# Designing a minibinder against a Streptomyces DjlA N-terminal domain-containing protein

The target is a co-chaperone DjlA N-terminal domain-containing protein from Streptomyces, possibly a single domain of it.

Target sequence: MAGTGIRTAWRVIDDGDFFCPGCGGDRCYQRLAGRRRMTLLGVPLLRLGKAAPVVSCVSCAGHYPLTALDDPTTTGLSALLRNAYLVVALALLAPADPVTRAAAVDSLREAGFPEISADGLAGLPTETEVRDALEPLAPHLAPQGRESLLLHGARIALADGPYTDAERVTLTLIGSSLRLAAADRERLLAAA

Starting binder, 63 residues in three helices: MLERKIKLIKELSFLYSFFSERYKKFIDYLLRKIAKANSEEEFEEVLKKFEKHYEAVKERDKQ

Folding the sequences together gives this model.
């Protein structure tokens, strides 16, 4: 079989940003589609079909499966976390008094979001909006990160007194959306 | 440079405690490189290497 080979011809489908597992950081990628061909003396004679598409890191040239794009970049995670803190605060403000609102501002500033103002605390998230803000984030956080987000909500709820039934329902939704076990949720809410 | 350096260190330190182990190594590396930068040129050079984090810091400053 001298002079025969299999070659993959790659073409770029699109590009974007991803967390490169090889580099260990945020990088640019190209998504590549490929076709395999049998060659004789460098001449393509027979199509062997499509190669599985890959994600190619522009920095290290590593090839990764398309599932590498399912993980957020570090910058994407930062944005999701910021939004999650805001959404949790909004979920505990409805309906809220000025004491609870001030506590929400304080809690957001303490968590590293000092640019949030009382005016930025407008709107009432639905149950679906709370889940959508938290569920995609949960797999990428350490357990302590998920717990801190629940405690952020708990501190806001406790600002004007003991938990109401409505606040407990909301905090349960937050904790379950963060993939916290029921025992861990109850422990954290009792310790808040 | 000092003000920007302190702001970025605070932000990255916060993220470090929240993120899974996969992301912590990158954040820890960034923290060490930023903490050791001694000049405006050296600080900007570190940020250029990690351009995505530099752009993210700029976006947060606009918000």
């Amino acid at each position: 079989m001298a002079g025969t080979g299999i070659r993959t011809a790659w073409r770029v489908i699109d590009d974007g940003d991803f967390f490169c597992p090889g580099c260990g950081g945020d990088r640019c990628y190209q998504r590549l589609a490929g076709r395999r061909r049998m060659t004789l003396l460098g001449v393509p004679l027979l199509r062997l079909g499509k190669a599985a598409p890959v994600v190619s890191c522009v920095s290290c040239a590593g090839h990764y499966p398309l599932t590498a794009l399912d993980d957020p970049t570090t910058t994407g995670l930062s944005a999701l976390l910021r939004n999650a803190y805001l959404v949790v605060a909004l979920a505990l403000l409805a309906p809220a008094d000025p004491v609870t609102r001030a506590a929400a501002v304080d809690s957001l500033r303490e968590a590293g979001f000092p640019e949030i103002s009382a005016d930025g605390l407008a709107g009432l998230p639905t149950e679906t909006e709370v889940r959508d803000a938290l569920e995609p984030l949960a797999p990428h956080l350490a357990p302590q990160g998920r717990e801190s987000l629940l405690l952020h909500g708990a501190r806001i709820a406790l600002a004007d007194g003991p938990y109401t039934d409505a606040e407990r329902v909301t905090l349960t939704l937050i904790g379950s959306s963060l993939r916290l076990a029921a025992a861990d949720r109850e422990r954290l809410l009792a310790a808040a | 440079m000092l003000e920007r350096k302190i702001k970025l260190i605070k932000e990255l330190s916060f993220l470090y405690s929240f993120f899974s182990e996969r992301y912590k190594k990158f954040i820890d590396y960034l923290l060490r490189k930023i903490a050791k930068a001694n000049s405006e040129e050296e600080f900007e050079e570190v940020l250029k290497k990690f351009e995505k984090h530099y752009e993210a810091v700029k976006e947060r400053d606009k918000q």

The site is largely helical. Binder Phe14 and Phe18, in helix 1, rest on target Leu81 and Tyr85. The following loop meets target His140 and Leu141, and helix 2 lies against target Phe19 and Thr74.

All structures here, and all gains and losses in binding, are computed estimates rather than measurements. Each trial applies swaps to the binder's working design, the best version so far.

## Helix 1 and the aromatic contacts

Trial 1 combines F18Y and Y23I, and the variant is predicted to bind less strongly. Binder Phe18 packs against target Leu81, Tyr85, Gly145 and Ser148, while Tyr23 in helix 2 covers target Phe19, Thr74 and Leu77 and hydrogen-bonds to the Pro72 backbone. The variant has no reliable pose. Either burying a hydroxyl at 18 or removing the ring at 23 could be responsible.

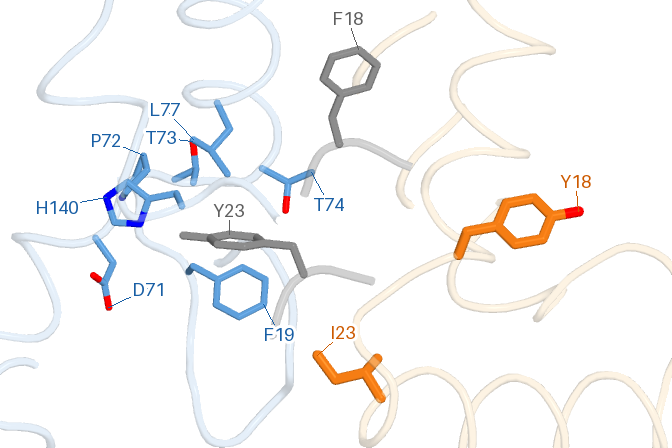
F18Y and Y23I, with target Phe19, Pro72, Thr74 and Leu77; in close-ups, old side chains are gray, new ones orange and target residues blue. Only one of the repeated predictions is pictured each time, with dashes for its possible hydrogen bonds; the text follows the consensus of the predictions, so the two can differ.

With F14L and Q63N in place in trial 2, the binder is predicted to underperform the working design. Binder Phe14 touches target Leu81, Tyr85, Ala111 and Phe113, whereas terminal Gln63 has no lasting partner. Leucine may cover this hydrophobic patch less fully, though the variant's placement is uncertain.

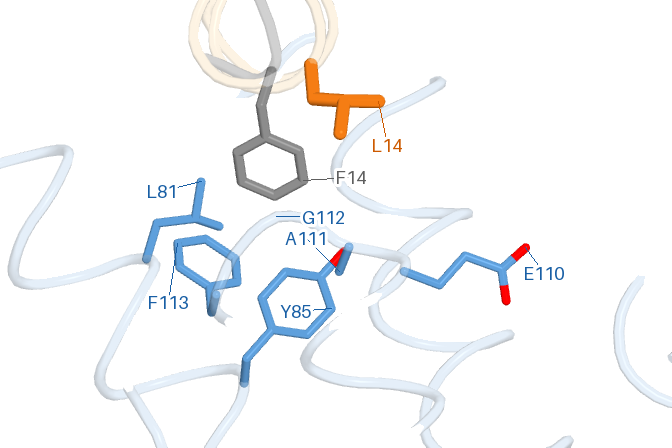
F14L beside target Leu81, Tyr85, Ala111 and Phe113.

Trial 3 pairs F14L with L15M and, as modelled, seems to disfavor complex formation. Binder Leu15 lies against target Ser78, but the model cannot place the variant with confidence. Suspicion falls on F14L, shared with trial 2, although neither trial isolates it.

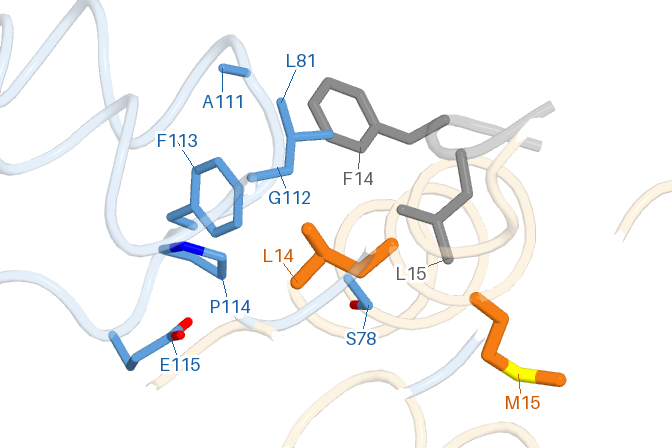
F14L and L15M near target Ser78, Leu81, Ala111 and Phe113.

If L15T and K52R are applied, as in trial 4, binding is expected to go up. Binder Thr15 keeps the contact with target Ser78, a small polar neighbor that plausibly suits it. In helix 3, Lys52 only grazes target Thr75, whereas Arg52 forms a salt bridge with target Asp17. Binder Phe19 also gains contact with target Ser78, and Tyr23 with target Pro72. Either swap could contribute, and both enter the working design.

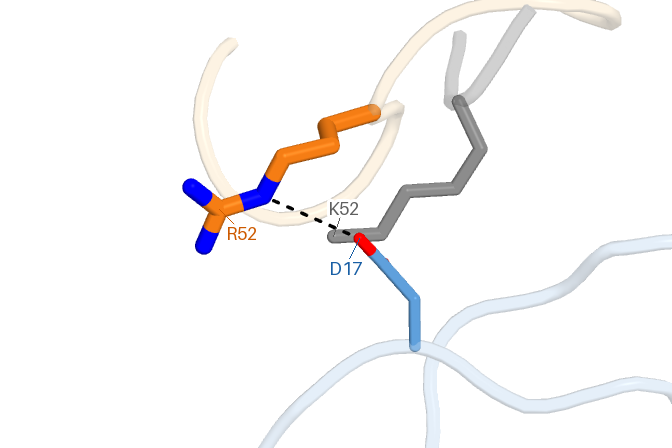
K52R with target Asp17.

## The loop and helix 2

The S20G variant of trial 5 is predicted to bind much less strongly. Binder Ser20, in the loop, hydrogen-bonds to the target His140 backbone through both its own backbone and its hydroxyl. Glycine removes that hydroxyl and adds flexibility, which may explain why no dependable pose emerges.

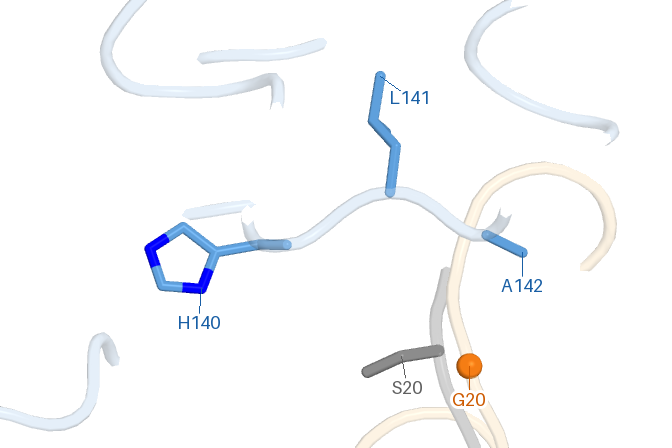
S20G beside target His140, Leu141 and Ala142.

Carrying T15Q and F26L in trial 6, the modelled binder appears to fall far short of the working design. Binder Thr15 touches target Ser78, and Phe26 in helix 2 lies over target Gly25, Asp26 and Thr74. A flat ring may suit that surface better than leucine, but the longer glutamine could also interfere, and the variant's pose is unresolved.

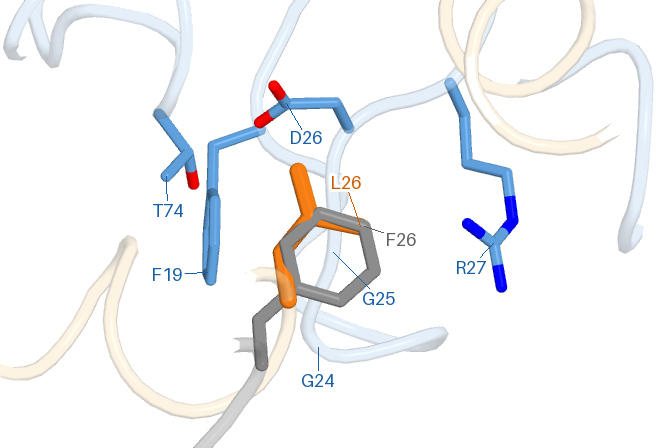
F26L near target Gly25, Asp26 and Thr74.

In trial 7, R22I with Y54T is computed to disfavor complex formation strongly. Binder Arg22, near the start of helix 2, touches target Phe19 and forms a salt bridge with Asp71. Tyr54 in helix 3 has no stable target contact. Isoleucine cannot keep the bridge, but without a credible pose the cause remains open.

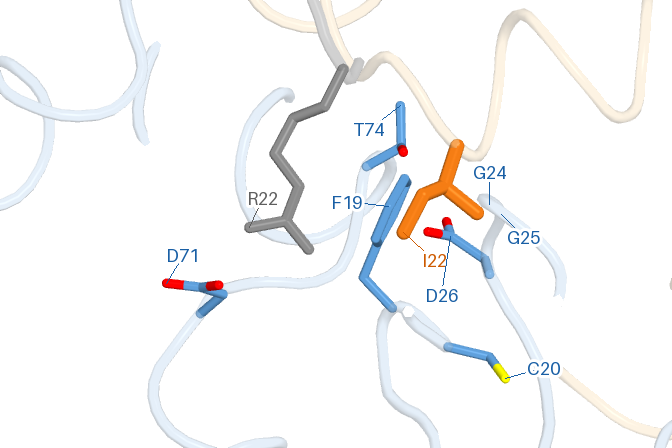
R22I near target Phe19 and Asp71.

When trial 8 applies R22P and A56Y, predicted binding rises. Binder Pro22 still touches target Phe19 but gives up the salt bridge, so that bridge is evidently dispensable here. Proline often fits well in a helix's first turn. In helix 3, Ala56 has no regular partner, while Tyr56 packs against target Asp15, Cys28 and Val58 and hydrogen-bonds to Asp15. Binder Phe26 also gains target Phe19, and Arg52 reaches target Asp26. Both swaps are kept, with their separate effects unknown.

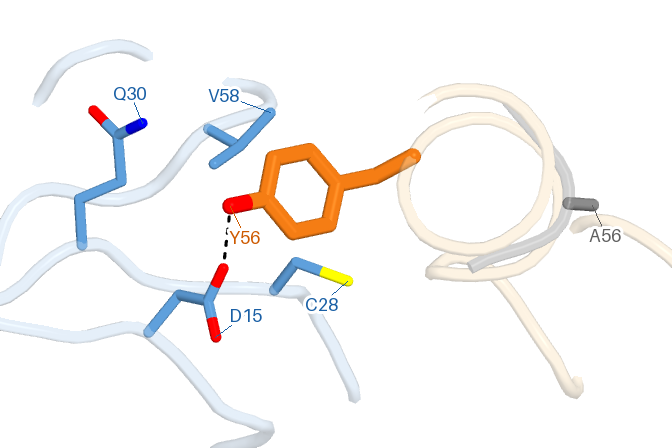
A56Y among target Asp15, Cys28 and Val58.

Trial 9's variant, F26W with R52P, is expected to bind far more weakly. Binder Phe26 sits against target Phe19, Gly25 and Thr74, and Arg52 now makes its salt bridge with target Asp26. Tryptophan may be too bulky, while proline removes the charge and can distort helix 3. No trustworthy pose distinguishes these possibilities.

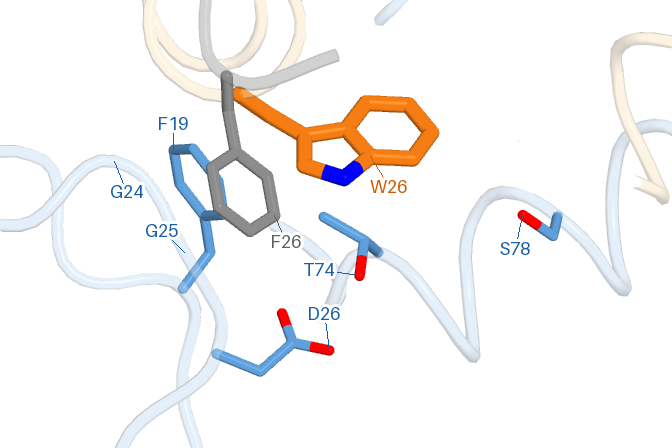
F26W beside target Phe19, Gly25 and Thr74.

With S20V and Y23F in trial 10, the modelled binder underperforms the working design. Binder Val20 keeps the backbone hydrogen bond to target His140, and Phe23 keeps the packing on target Phe19, Pro72, Thr74 and Leu77. Each swap, however, removes a hydroxyl that bonded to the target backbone, at His140 and Pro72 respectively. Those losses probably matter, though packing in helix 1 also changes.

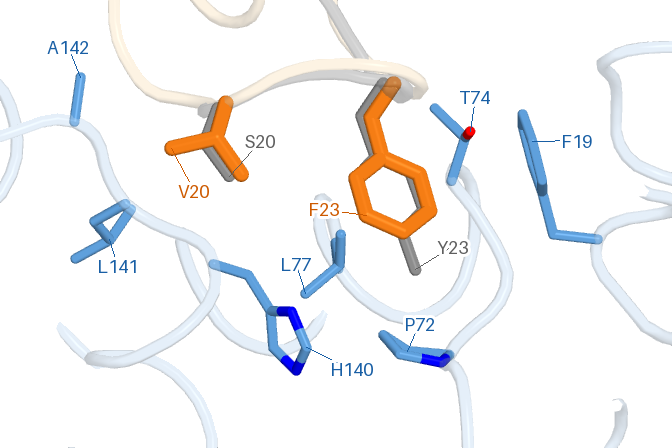
S20V and Y23F with target Phe19, Pro72, Leu77 and His140.

Trial 11 introduces S17T and Y23W, which are predicted to disfavor the complex markedly. Binder Ser17 in helix 1 only brushes target Gln144 and Gly145. Tryptophan at 23 is bulkier than tyrosine and lacks the hydroxyl that reaches target Pro72. That is a plausible cause, but the pose is uncertain and S17T may contribute.

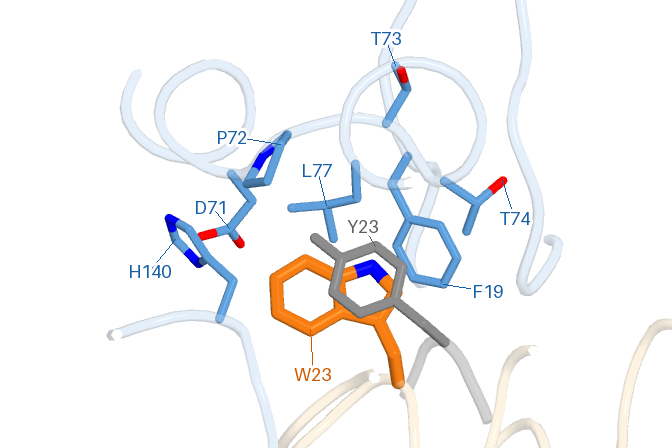
Y23W among target Phe19, Pro72, Thr74 and Leu77.

## The surface around target Leu81

If F14D is applied, as in trial 12, binding is expected to drop sharply. The swap puts a small, charged group where the binder's ring meets target Leu81, Tyr85, Ala111 and Phe113. No convincing pose results, consistent with this patch preferring a large hydrophobic partner.

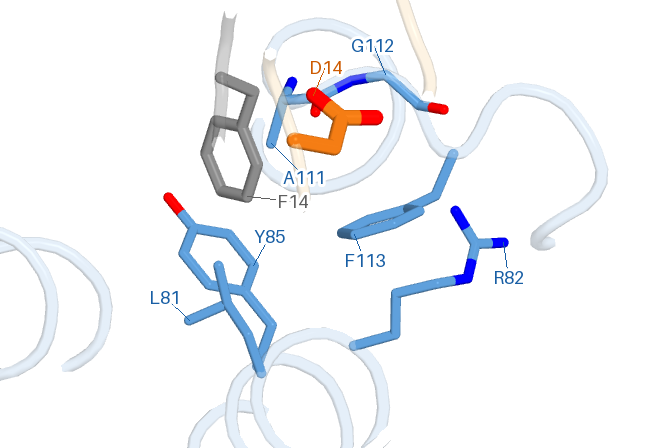
F14D near target Leu81, Tyr85, Ala111 and Phe113.

The F19K and F50Y variant of trial 13 is predicted to bind much more weakly. Binder Phe19, in the loop, nestles against target Leu77, Ser78, Leu81 and Leu141, while Phe50 in helix 3 scarcely meets target Thr75. Placing a charge among leucines seems the likelier problem, although the variant cannot be positioned reliably.

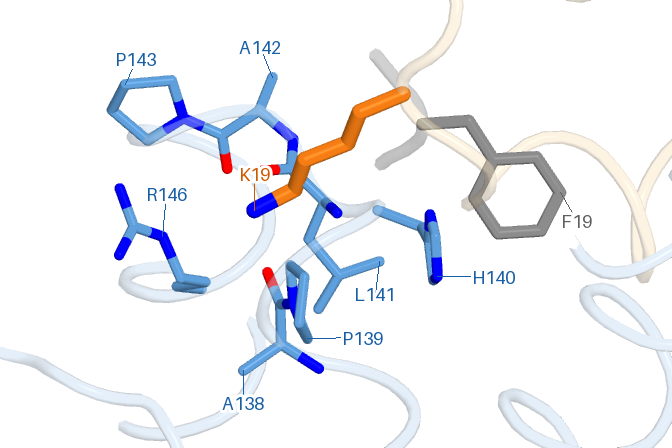
F19K near target His140, Leu141 and Ala142.

With R60I alone in trial 14, the binder is predicted to outbind the working design by a wide margin. Binder Arg60 in helix 3 forms a salt bridge with target Asp15. In the variant the pose shifts, and Ile60 packs against target Leu81, Tyr85, Ser148 and Leu149, a largely nonpolar surface that should welcome a branched hydrocarbon.

Binder Phe14 loses target Leu81, Tyr85 and Ala111, so helix 3 takes over much of that patch. Binder Phe18 gains target Leu141, Ser20 packs on target His140, and Lys25 hydrogen-bonds to the target Pro21 backbone. R60I joins the working design.

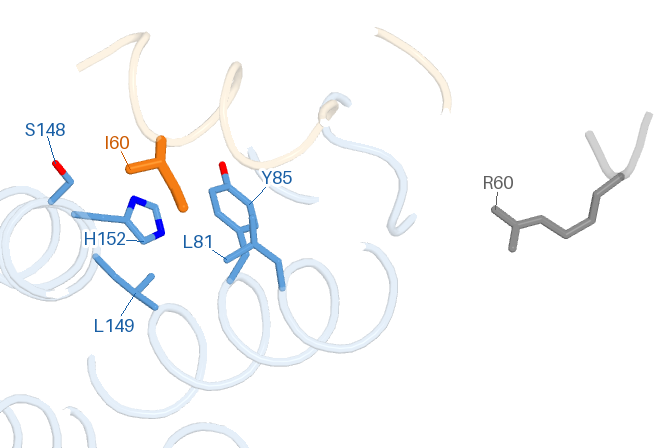
R60I with target Leu81, Tyr85, Ser148 and Leu149.

## Polar contacts of helix 3 and the loop

In trial 15, R52P with Q63N seems to disfavor formation of the modelled complex. Binder Arg52 now only skims target Ser78, and Pro52 makes a backbone hydrogen bond to it. The shorter Asn63 loses the contact Gln63 has with target Arg155. Binder His53 also loses its bond to target Ser78, and Phe18 leaves target Leu81 and Leu141. Despite some new contacts, proline may unsettle the helix, though the two swaps are not separated.

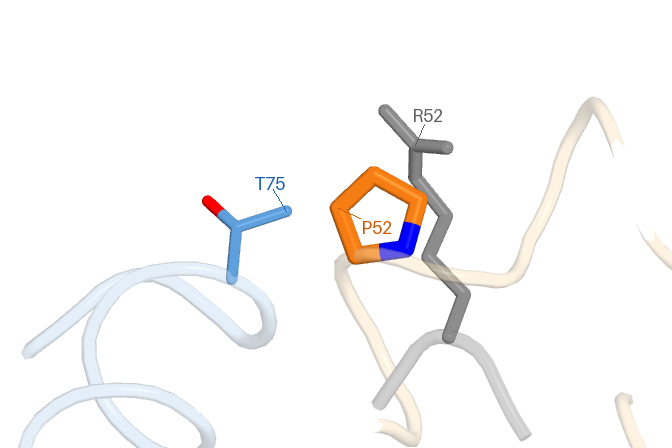
R52P near target Thr75.

When trial 16 applies S20G and K25V, computed binding falls steeply. Binder Gly20 retains the backbone bond to target His140 but loses serine's hydroxyl bonds to the Pro139 and His140 backbones. In helix 2, Val25 still touches target Gly24 but cannot make lysine's bond to target Pro21. Both losses may count.

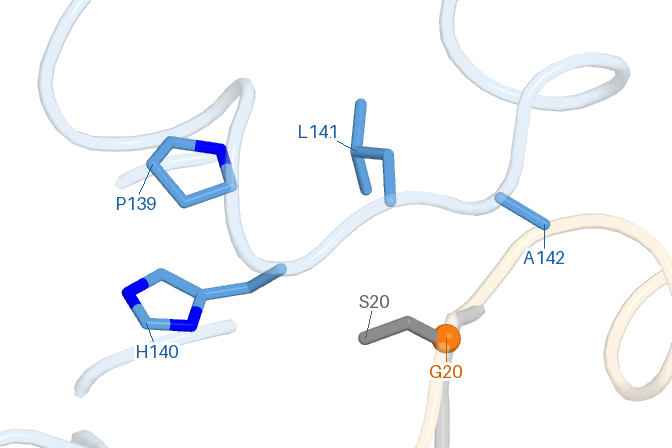
S20G beside target Pro139, His140 and Leu141.

Trial 17 pairs S20G with D28K, and this variant is expected to bind far less strongly. Neither aspartate nor lysine at binder position 28, in helix 2, holds a target contact. Gly20 again keeps only its backbone bond, and binder Tyr56 loses target Tyr85 and Ala111. Together with trial 5, this points to the serine side chain as an anchor.

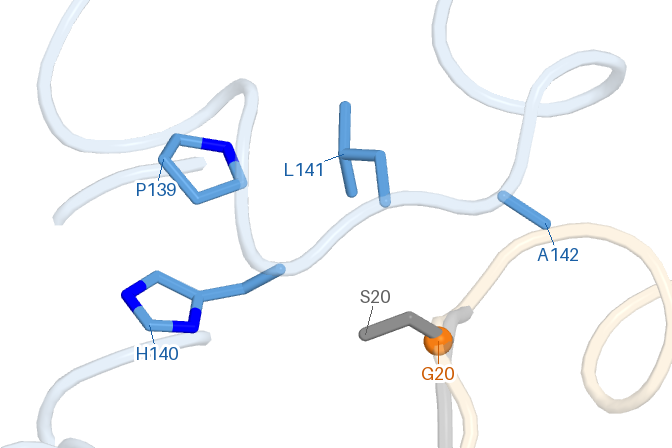
S20G with target Pro139, His140 and Ala142.

## What the target wants

The best design comes from trial 14. It carries L15T, R22P, K52R, A56Y and R60I, has a confidently modelled interface, and is predicted to bind far better than the starting binder.

Final sequence: MLERKIKLIKELSFTYSFFSEPYKKFIDYLLRKIAKANSEEEFEEVLKKFERHYEYVKEIDKQ

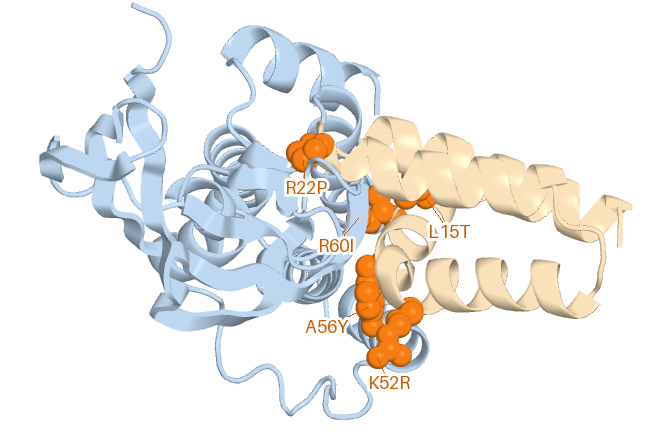
The final complex, with the target pale blue, the binder pale orange and side chains that differ from the start shown as orange spheres.

The predictions favor hydrophobic cover around target Leu81 and Tyr85. Binder Ile60 supplies it, with the clearest single-swap support, alongside Tyr56, which in this pose also hydrogen-bonds to the target Ala111 backbone. Phe14 serves this patch only in the earlier pose. Binder Phe18 and Phe19 add rings against target Leu81, Leu77 and Leu141.

Beside that core, the models favor hydroxyls that reach the target backbone: binder Ser20 to target Pro139 and His140, and Tyr23 to target Pro72. Binder Pro22 on target Phe19, Lys25 at target Pro21 and His53 at target Thr74 and Ser78 line the rim. None of the earlier salt bridges remains.

The predictions argue against glycine at binder position 20 and against charged side chains facing the hydrophobic patch. On weaker evidence from paired swaps, they also discourage replacing Tyr23, resizing Phe26 or putting proline at position 52 in helix 3.